Q: Which residue stands out at this site?

A: An aspartate on a strand of the target, a DUF2794 domain-containing protein. Three consecutive residues in the starting nanobody's CDR3 loop converge on it.

Q: Here is the target: MSNVTPFPSQSAQGAKGPVGQTGFDRLELQRIMDLYGRMVAAGHWRDYAIDLGREAAIFSAFRRSAERPEFRIEKRPSLRHRQGMWALIGEAGHVLKRGAELQGILAPVERRLLKIVGD

And the starting nanobody: QVQLVETGGGLVQPGGSLRLSCTASGFYFDFFNMNWVRQAPGKGLEWLSGIEAFGGSTYYVDSVKGRFTISRDNAKNTLYLQMNSLQPDDTAVYFCARDTRGSVYGLENMDYWGQGTQVTVSS

A model of the two together, with the target as the first chain:
């Protein structure tokens, strides 16, 4: 059991905060969790984490809970009209793909589910 | 706006039962693991039980196994804790909390909490 910070100030208001936290919408979550479930069924992933920050929402997928994420799916709305608000980030922390649409950046992950001869 | 509202607490005699409810709004409840945590008077937070998204596996701290049952109704956005065989040292404020992890772990991974509901077990 990990250490626990006293909670009264946050719980006293019910987890209400100012507008400004980035989140995934329902269709985005559905697509991410569907992919996650298929990756779990294929034996690739065992855990995930969701981090909702002011600038980005990040879904992290882990082969094992105590390790670095194998992939991170990042939604960064400030980049919507530039290089694209979606990014797929690899285990080493590098951006593997960026784009305007969630489905477009998931292709490298989906290729692991298919028997694609790379060449 | 994320909200979690606990109800169902109260005063009960030793050996009695209570069913707590936690109604969720402002997020897609069925996609998140959920937890029950309690805080006894003058004590820290104690994780009690967790349930995976979509009604998956359930988990319990050893001290409540067999007495407490966690469940969820995703159509009603509601988390439940059935508490049986209550004892005086179960007296606490009970919170529901949203998890940020796919695996059910400790308290540091919970990002939204309700205001809590008081459970008092006394003769």
């Amino acid at each position: 059991m990990s250490n626990v910070t006293p909670f009264p100030s946050q719980s006293a208001q019910g987890a209400k905060g100012p507008v400004g936290q980035t989140g995934f919408d329902r269709l985005e979550l559905q697509r991410i969790m569907d992919l996650y479930g298929r990756m779990v069924a294929a034996g690739h992933w065992r855990d995930y984490a969701i981090d909702l920050g002011r600038e980005a929402a990040i879904f992290s997928a882990f082969r094992r809970s105590a390790e670095r994420p194998e992939f991170r799916i990042e939604k960064r709305p400030s980049l919507r009209h530039r290089q694209g608000m979606w990014a797929l980030i690899g285990e080493a922390g590098h951006v593997l793909k960026r784009g305007a649409e969630l489905q477009g950046i998931l292709a490298p992950v989906e290729r692991r589910l298919l028997k694609i001869v790379g060449d | 706006q994320v909200q979690l509202v606990e109800t169902g607490g109260g005063l009960v005699q030793p050996g009695g039962s209570l069913r707590l409810s936690c109604t969720a709004s402002g997020f897609y409840f069925d996609f998140f693991n959920m937890n029950w945590v309690r805080q006894a008077p003058g004590k820290g937070l104690e994780w009690l039980s967790g349930i995976e998204a979509f009604g998956g596996s359930t988990y319990y701290v050893d001290s409540v196994k067999g007495r407490f049952t966690i469940s969820r109704d995703n159509a009603k956005n509601t988390l439940y804790l059935q508490m049986n065989s209550l004892q005086p040292d179960d007296t606490a404020v009970y919170f529901c909390a949203r998890d940020t992890r796919g695996s059910v772990y400790g308290l540091e991974n919970m990002d939204y909490w309700g205001q809590g509901t008081q459970v008092t077990v006394s003769s």

How do they meet?

A: The structures and binding outcomes here all come from computation, not measurement. Numbering is sequential along each chain, without an antibody scheme. The binder's CDR3 runs along the target strand from that aspartate, Asp47, to Ile50, while CDR1 rests on the helix spanning Arg26 to Met33. The best design so far serves as the template for each mutant.

Q: The binder's Glu108, in CDR3, has no stable contact with the target. What does Glu108→Val do?

A: Predicted binding is weaker, and no reliable pose emerges. The contacts do not explain the loss.

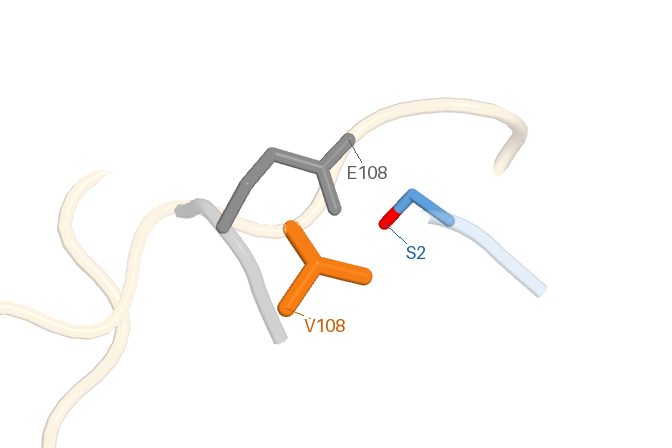
Glu108→Val overlaid on the template's pose near target Ser2, with the old side chain gray, the new one orange and target residues blue. These views use one predicted model apiece and draw its polar contacts as dashes; the text counts only contacts that most of the models share.

Q: Gly102 hydrogen-bonds through its backbone to target Asp47 and Tyr48. What about Gly102→Leu?

A: Computed binding goes down, and the binder's placement becomes uncertain. Glycine probably allows a close approach or backbone shape that leucine hinders.

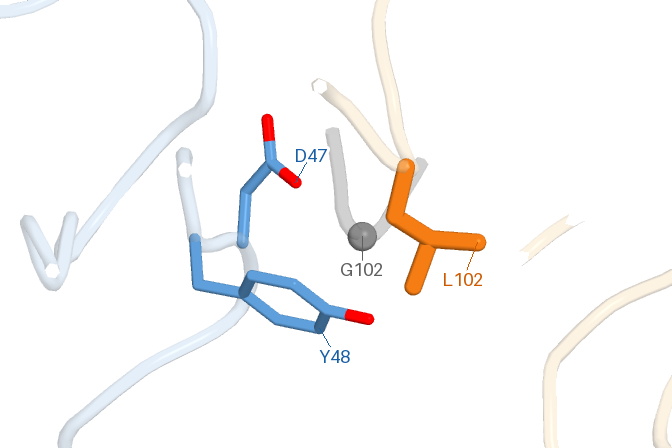
Gly102→Leu on the template's pose, with target Asp47 and Tyr48.

Q: Thr100 pairs backbone to backbone with target Ile50. How does Thr100→Tyr fare?

A: The mutant has weaker predicted binding and no dependable pose. A large ring may be hard to fit where two backbones meet.

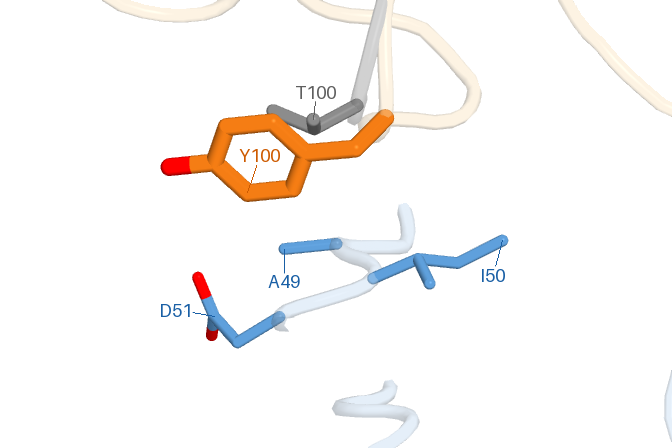
Thr100→Tyr on the template's pose, with target Ala49, Ile50 and Asp51.

Q: Back at Glu108, with no steady partner, what happens with Glu108→Ala?

A: Computed binding drops, leaving the pose unresolved. Since valine also loses, the loop may prefer a charged or polar residue here.

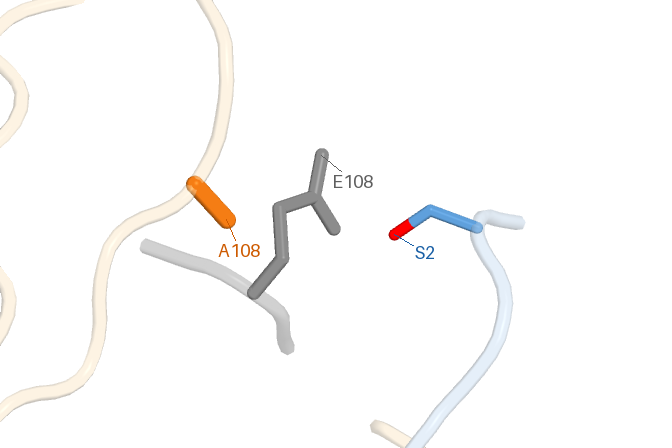
Glu108→Ala on the template's pose, near target Ser2.

Q: Phe31 in CDR1 lies against target Arg26, Leu29, Gln30 and Met33, while Gly106 in CDR3 makes no lasting contact. What of Phe31→Gln with Gly106→Thr?

A: Together they give weaker predicted binding, with no trustworthy pose. Losing a nonpolar ring against the helix is a plausible cause, but either substitution could contribute.

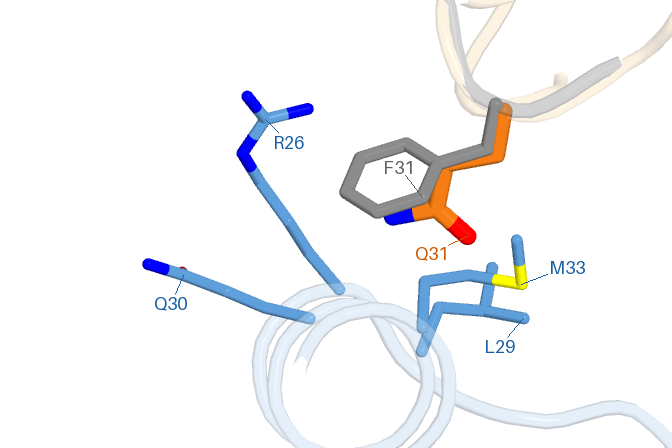
Phe31→Gln on the template's pose, with target Arg26, Leu29, Gln30 and Met33.

Q: And Phe31→Ala alone, at that same helix contact?

A: Computed binding goes down, and the complex cannot be modelled with confidence. This suggests the ring matters in itself, as a methyl group covers far less of the helix.

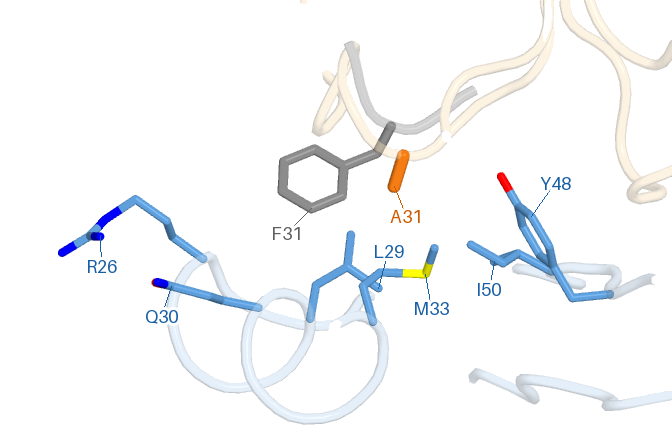
Phe31→Ala, with target residues including Arg26, Leu29, Gln30 and Met33.

Q: Arg101 forms a salt bridge with target Asp47, hydrogen-bonds to the Tyr48 and Ser65 backbones, and leans on Ala49 and Phe62. What does Arg101→Lys do?

A: Predicted binding is weaker, and no clear pose results. Lysine keeps the charge, so arginine's flat tip, with its several hydrogen-bond donors, probably matters too.

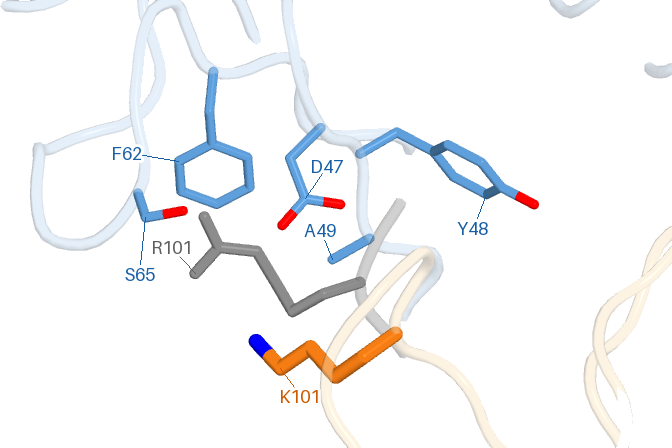
Arg101→Lys, with target Asp47, Tyr48, Ala49, Phe62 and Ser65.

Q: Suppose that salt-bridging residue changes by Arg101→Phe, alongside Tyr112→Met at a CDR3 position with no steady contact?

A: Computed binding falls, and the arrangement is uncertain. Phenylalanine cannot replace arginine's polar bonds, a likely cost, though the two substitutions are not separated.

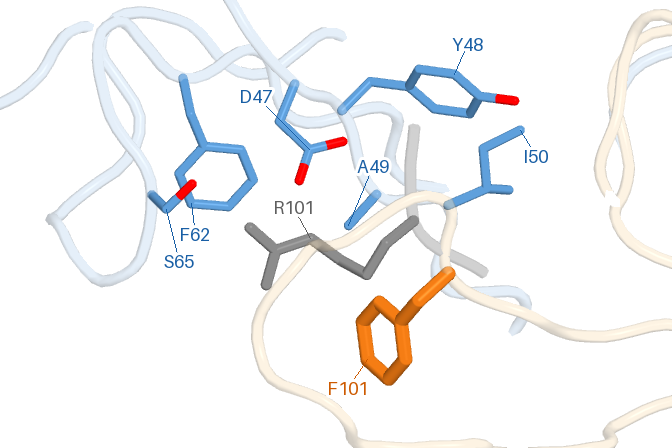
Arg101→Phe, with target residues including Asp47, Ala49 and Phe62.

Q: Tyr28 in CDR1 sits against target Asp25, Arg26 and Leu29. How about Tyr28→Leu?

A: Predicted binding is much stronger, and this mutant becomes the template. Leucine touches the same three residues, but the pose shifts. A smaller nonpolar side chain may let the binder settle better against the start of the helix.

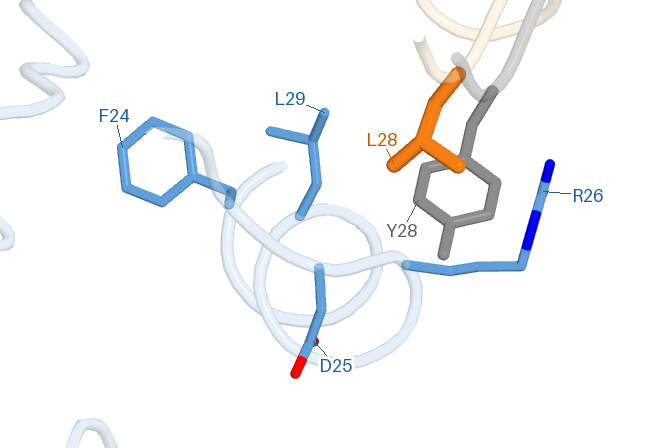
Tyr28→Leu, with target Phe24, Asp25, Arg26 and Leu29.

Q: On this template, what does Thr100→Trp do at the backbone pairing with target Ile50?

A: Computed binding goes down sharply, with no credible pose. As with tyrosine, the bulk probably keeps the backbones apart.

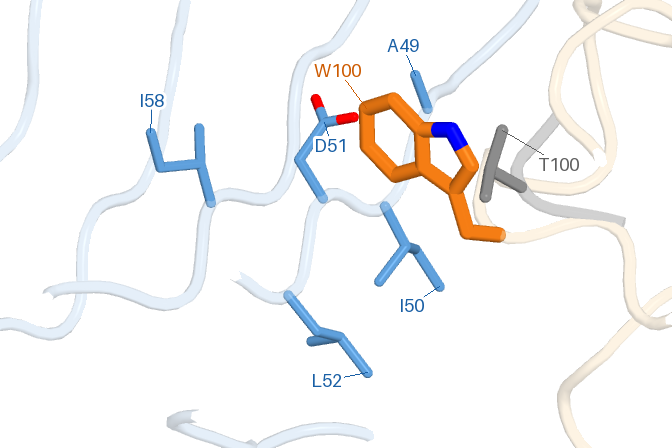
Thr100→Trp on the template's pose, with target Ala49 through Leu52 and Ile58.

Q: Ser103 now bonds to target Asp47 through its backbone only. What follows from Ser103→Asn?

A: Computed binding goes up, so the substitution joins the template. Asparagine keeps that bond, rests against Asp47, and adds side-chain hydrogen bonds to it and to the backbone of target Arg46. Its longer amide side chain seems to reach both partners better than serine's hydroxyl.

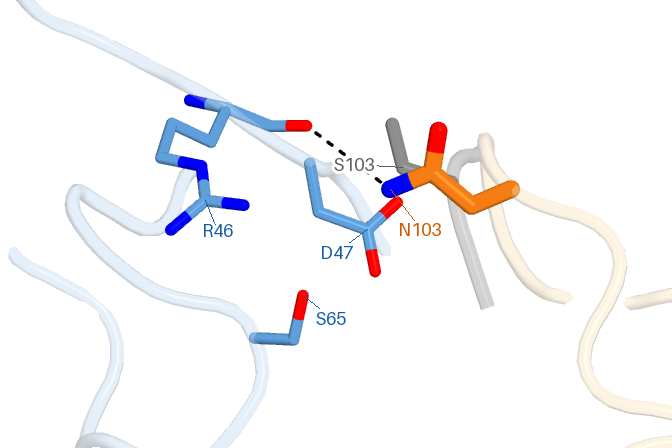
Ser103→Asn, with target Arg46, Asp47 and Ser65.

Q: Gly55 in CDR2 has no stable contact, and Tyr112 now grazes target Gly14. What about Gly55→Asn with Tyr112→Ser?

A: Predicted binding is stronger, and both are carried forward. Neither new residue holds the target steadily, but the pose shifts and the binder's Phe54 comes to rest on target Met33. The benefit may be indirect, and neither substitution can be credited alone.

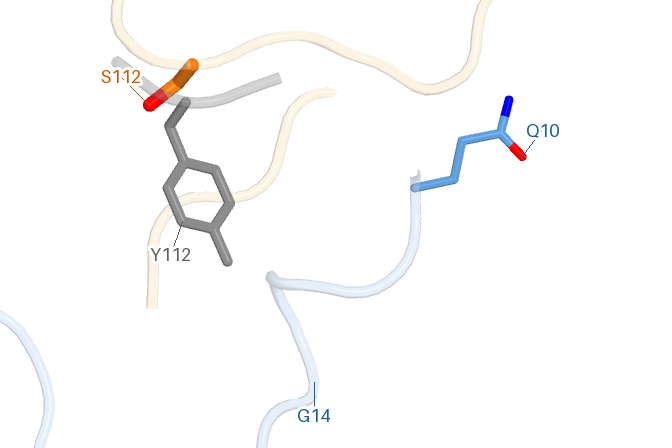
Tyr112→Ser, with target Gln10 and Gly14.

Q: Leu28 now touches target Arg26 and Leu29. How does Leu28→Glu fare?

A: It makes predicted binding much weaker. Glutamate keeps both contacts and even forms a salt bridge with Arg26, but the pose shifts. The binder's Asn103 and Tyr105 lose hydrogen bonds to target Asp47, and Tyr105 also stops resting on it. The new charge pair apparently comes at the expense of CDR3's fit.

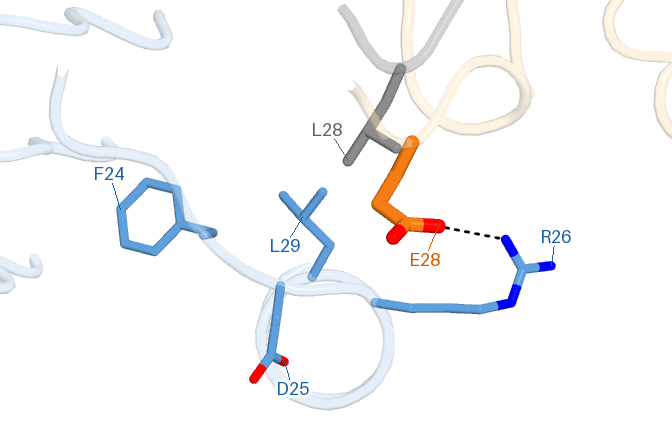
Leu28→Glu, with target Phe24, Asp25, Arg26 and Leu29.

Q: In CDR3, Glu108 now brushes target Ser2, and the Met110 backbone hydrogen-bonds to target Thr5. What do Glu108→Leu and Met110→Leu do together?

A: Computed binding falls steeply. Leu108 has no steady contact, and Leu110 only skims Thr5. The binder's Leu45 also loses target Phe7, and Asn103 loses a hydrogen bond to Asp47. The hold on the target's N-terminal segment seems to loosen, though the blame cannot be divided.

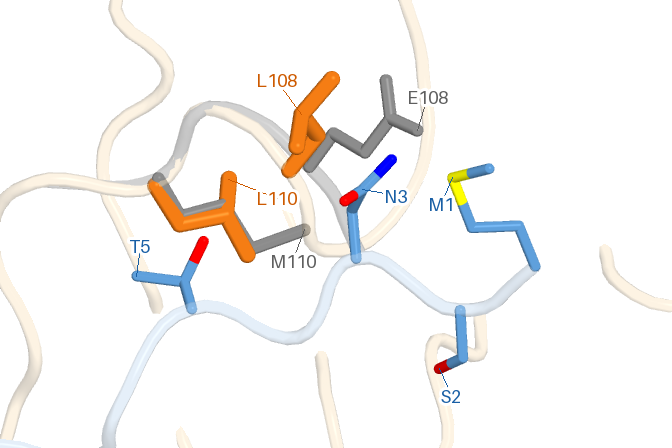
Met110→Leu and Glu108→Leu, with target Met1, Ser2, Asn3 and Thr5.

Q: Phe31 still covers target Arg26, Leu29, Gln30 and Met33. What about Phe31→His?

A: Predicted binding is far weaker. In a different pose, histidine hydrogen-bonds to the backbone of target Phe24 and lies against Phe24, Leu29 and Leu52. Taken with alanine and glutamine, this suggests the helix patch needs both size and nonpolar character.

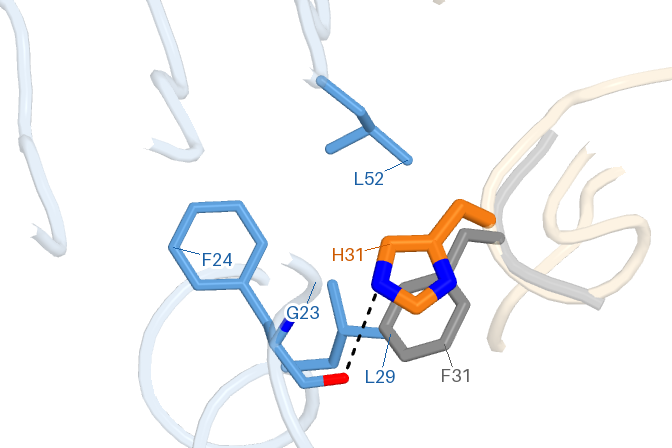
Phe31→His, with the old binder overlaid on the new pose, near target Gly23, Phe24, Leu29 and Leu52.

Q: Phe54 in CDR2 rests on target Met33. What does Phe54→Trp do?

A: Computed binding goes down. The pose shifts, and tryptophan meets target Gly37 instead. The larger ring probably fits poorly against the methionine, and glycine offers little surface in exchange.

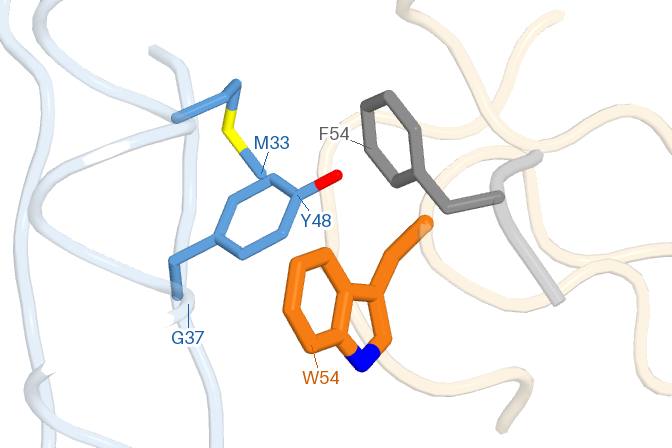
Phe54→Trp, with target Met33, Gly37 and Tyr48.

Q: Asn109 in CDR3 hydrogen-bonds to the backbone of target Asn3. And Asn109→Pro?

A: Much weaker binding is predicted, with no reliable placement. Proline lacks the side-chain amide for that bond and may also distort the loop.

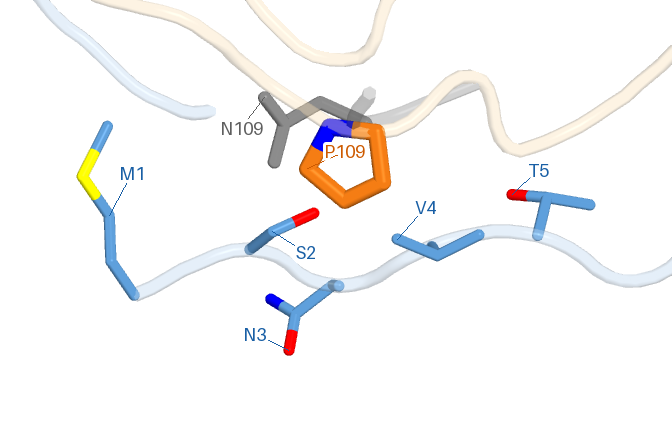
Asn109→Pro on the template's pose, with target Met1 through Thr5.

Q: Arg98 in CDR3 lightly touches target Gln21 and Leu52, while Arg101 still engages Asp47, Tyr48, Ala49 and Phe62. What of Arg98→Thr with Arg101→Leu?

A: Computed binding drops a long way, and the pose is unresolved. Losing Arg101's polar bonds would fit the other mutants at that position, although Arg98→Thr may contribute.

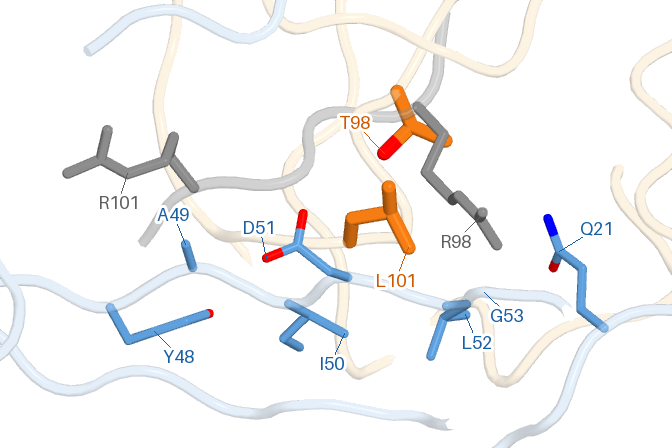
Arg101→Leu and Arg98→Thr on the template's pose, with target Gln21 and Tyr48 through Gly53.

Q: Which design ranks highest overall?

A: The one combining Tyr28→Leu, Gly55→Asn, Ser103→Asn and Tyr112→Ser. Its predicted binding is much stronger than the start's, and its interface is modelled with confidence.

Its sequence is: QVQLVETGGGLVQPGGSLRLSCTASGFLFDFFNMNWVRQAPGKGLEWLSGIEAFNGSTYYVDSVKGRFTISRDNAKNTLYLQMNSLQPDDTAVYFCARDTRGNVYGLENMDSWGQGTQVTVSS

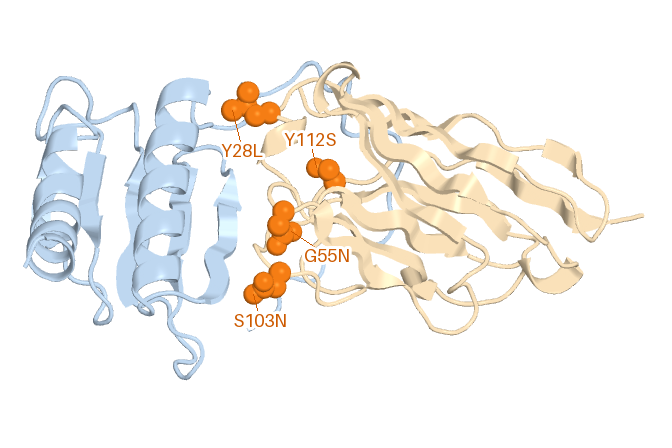
The final complex, with the target pale blue, the binder pale orange and side chains that differ from the start as orange spheres.

Q: So what does this target want from a binder?

A: At the target helix, the predictions favor nonpolar side chains of fitting size: binder Leu28 on Arg26 and Leu29, Phe31 across the helix face, and Phe54 on Met33. The binder's Asp30 adds a salt bridge to Arg26.

Along the strand, they favor compact Thr100 and Gly102 for backbone pairing, with Arg101, Asn103 and Tyr105 bonding to target Asp47. The target's N-terminal segment takes hydrogen bonds from Asn109 and the Met110 backbone, while its Thr5, Phe7 and Pro8 lie against the binder's framework residues Gln39, Leu45, Phe95 and Trp113, which no mutant probes.

In the binder, the predictions argue against bulk at 100 or 102, a small or polar residue at 31, tryptophan at 54, proline at 109, nonpolar replacements for Glu108, and giving up Arg101, even for lysine. They also disfavor glutamate at 28, where a new salt bridge comes with lost bonds to target Asp47.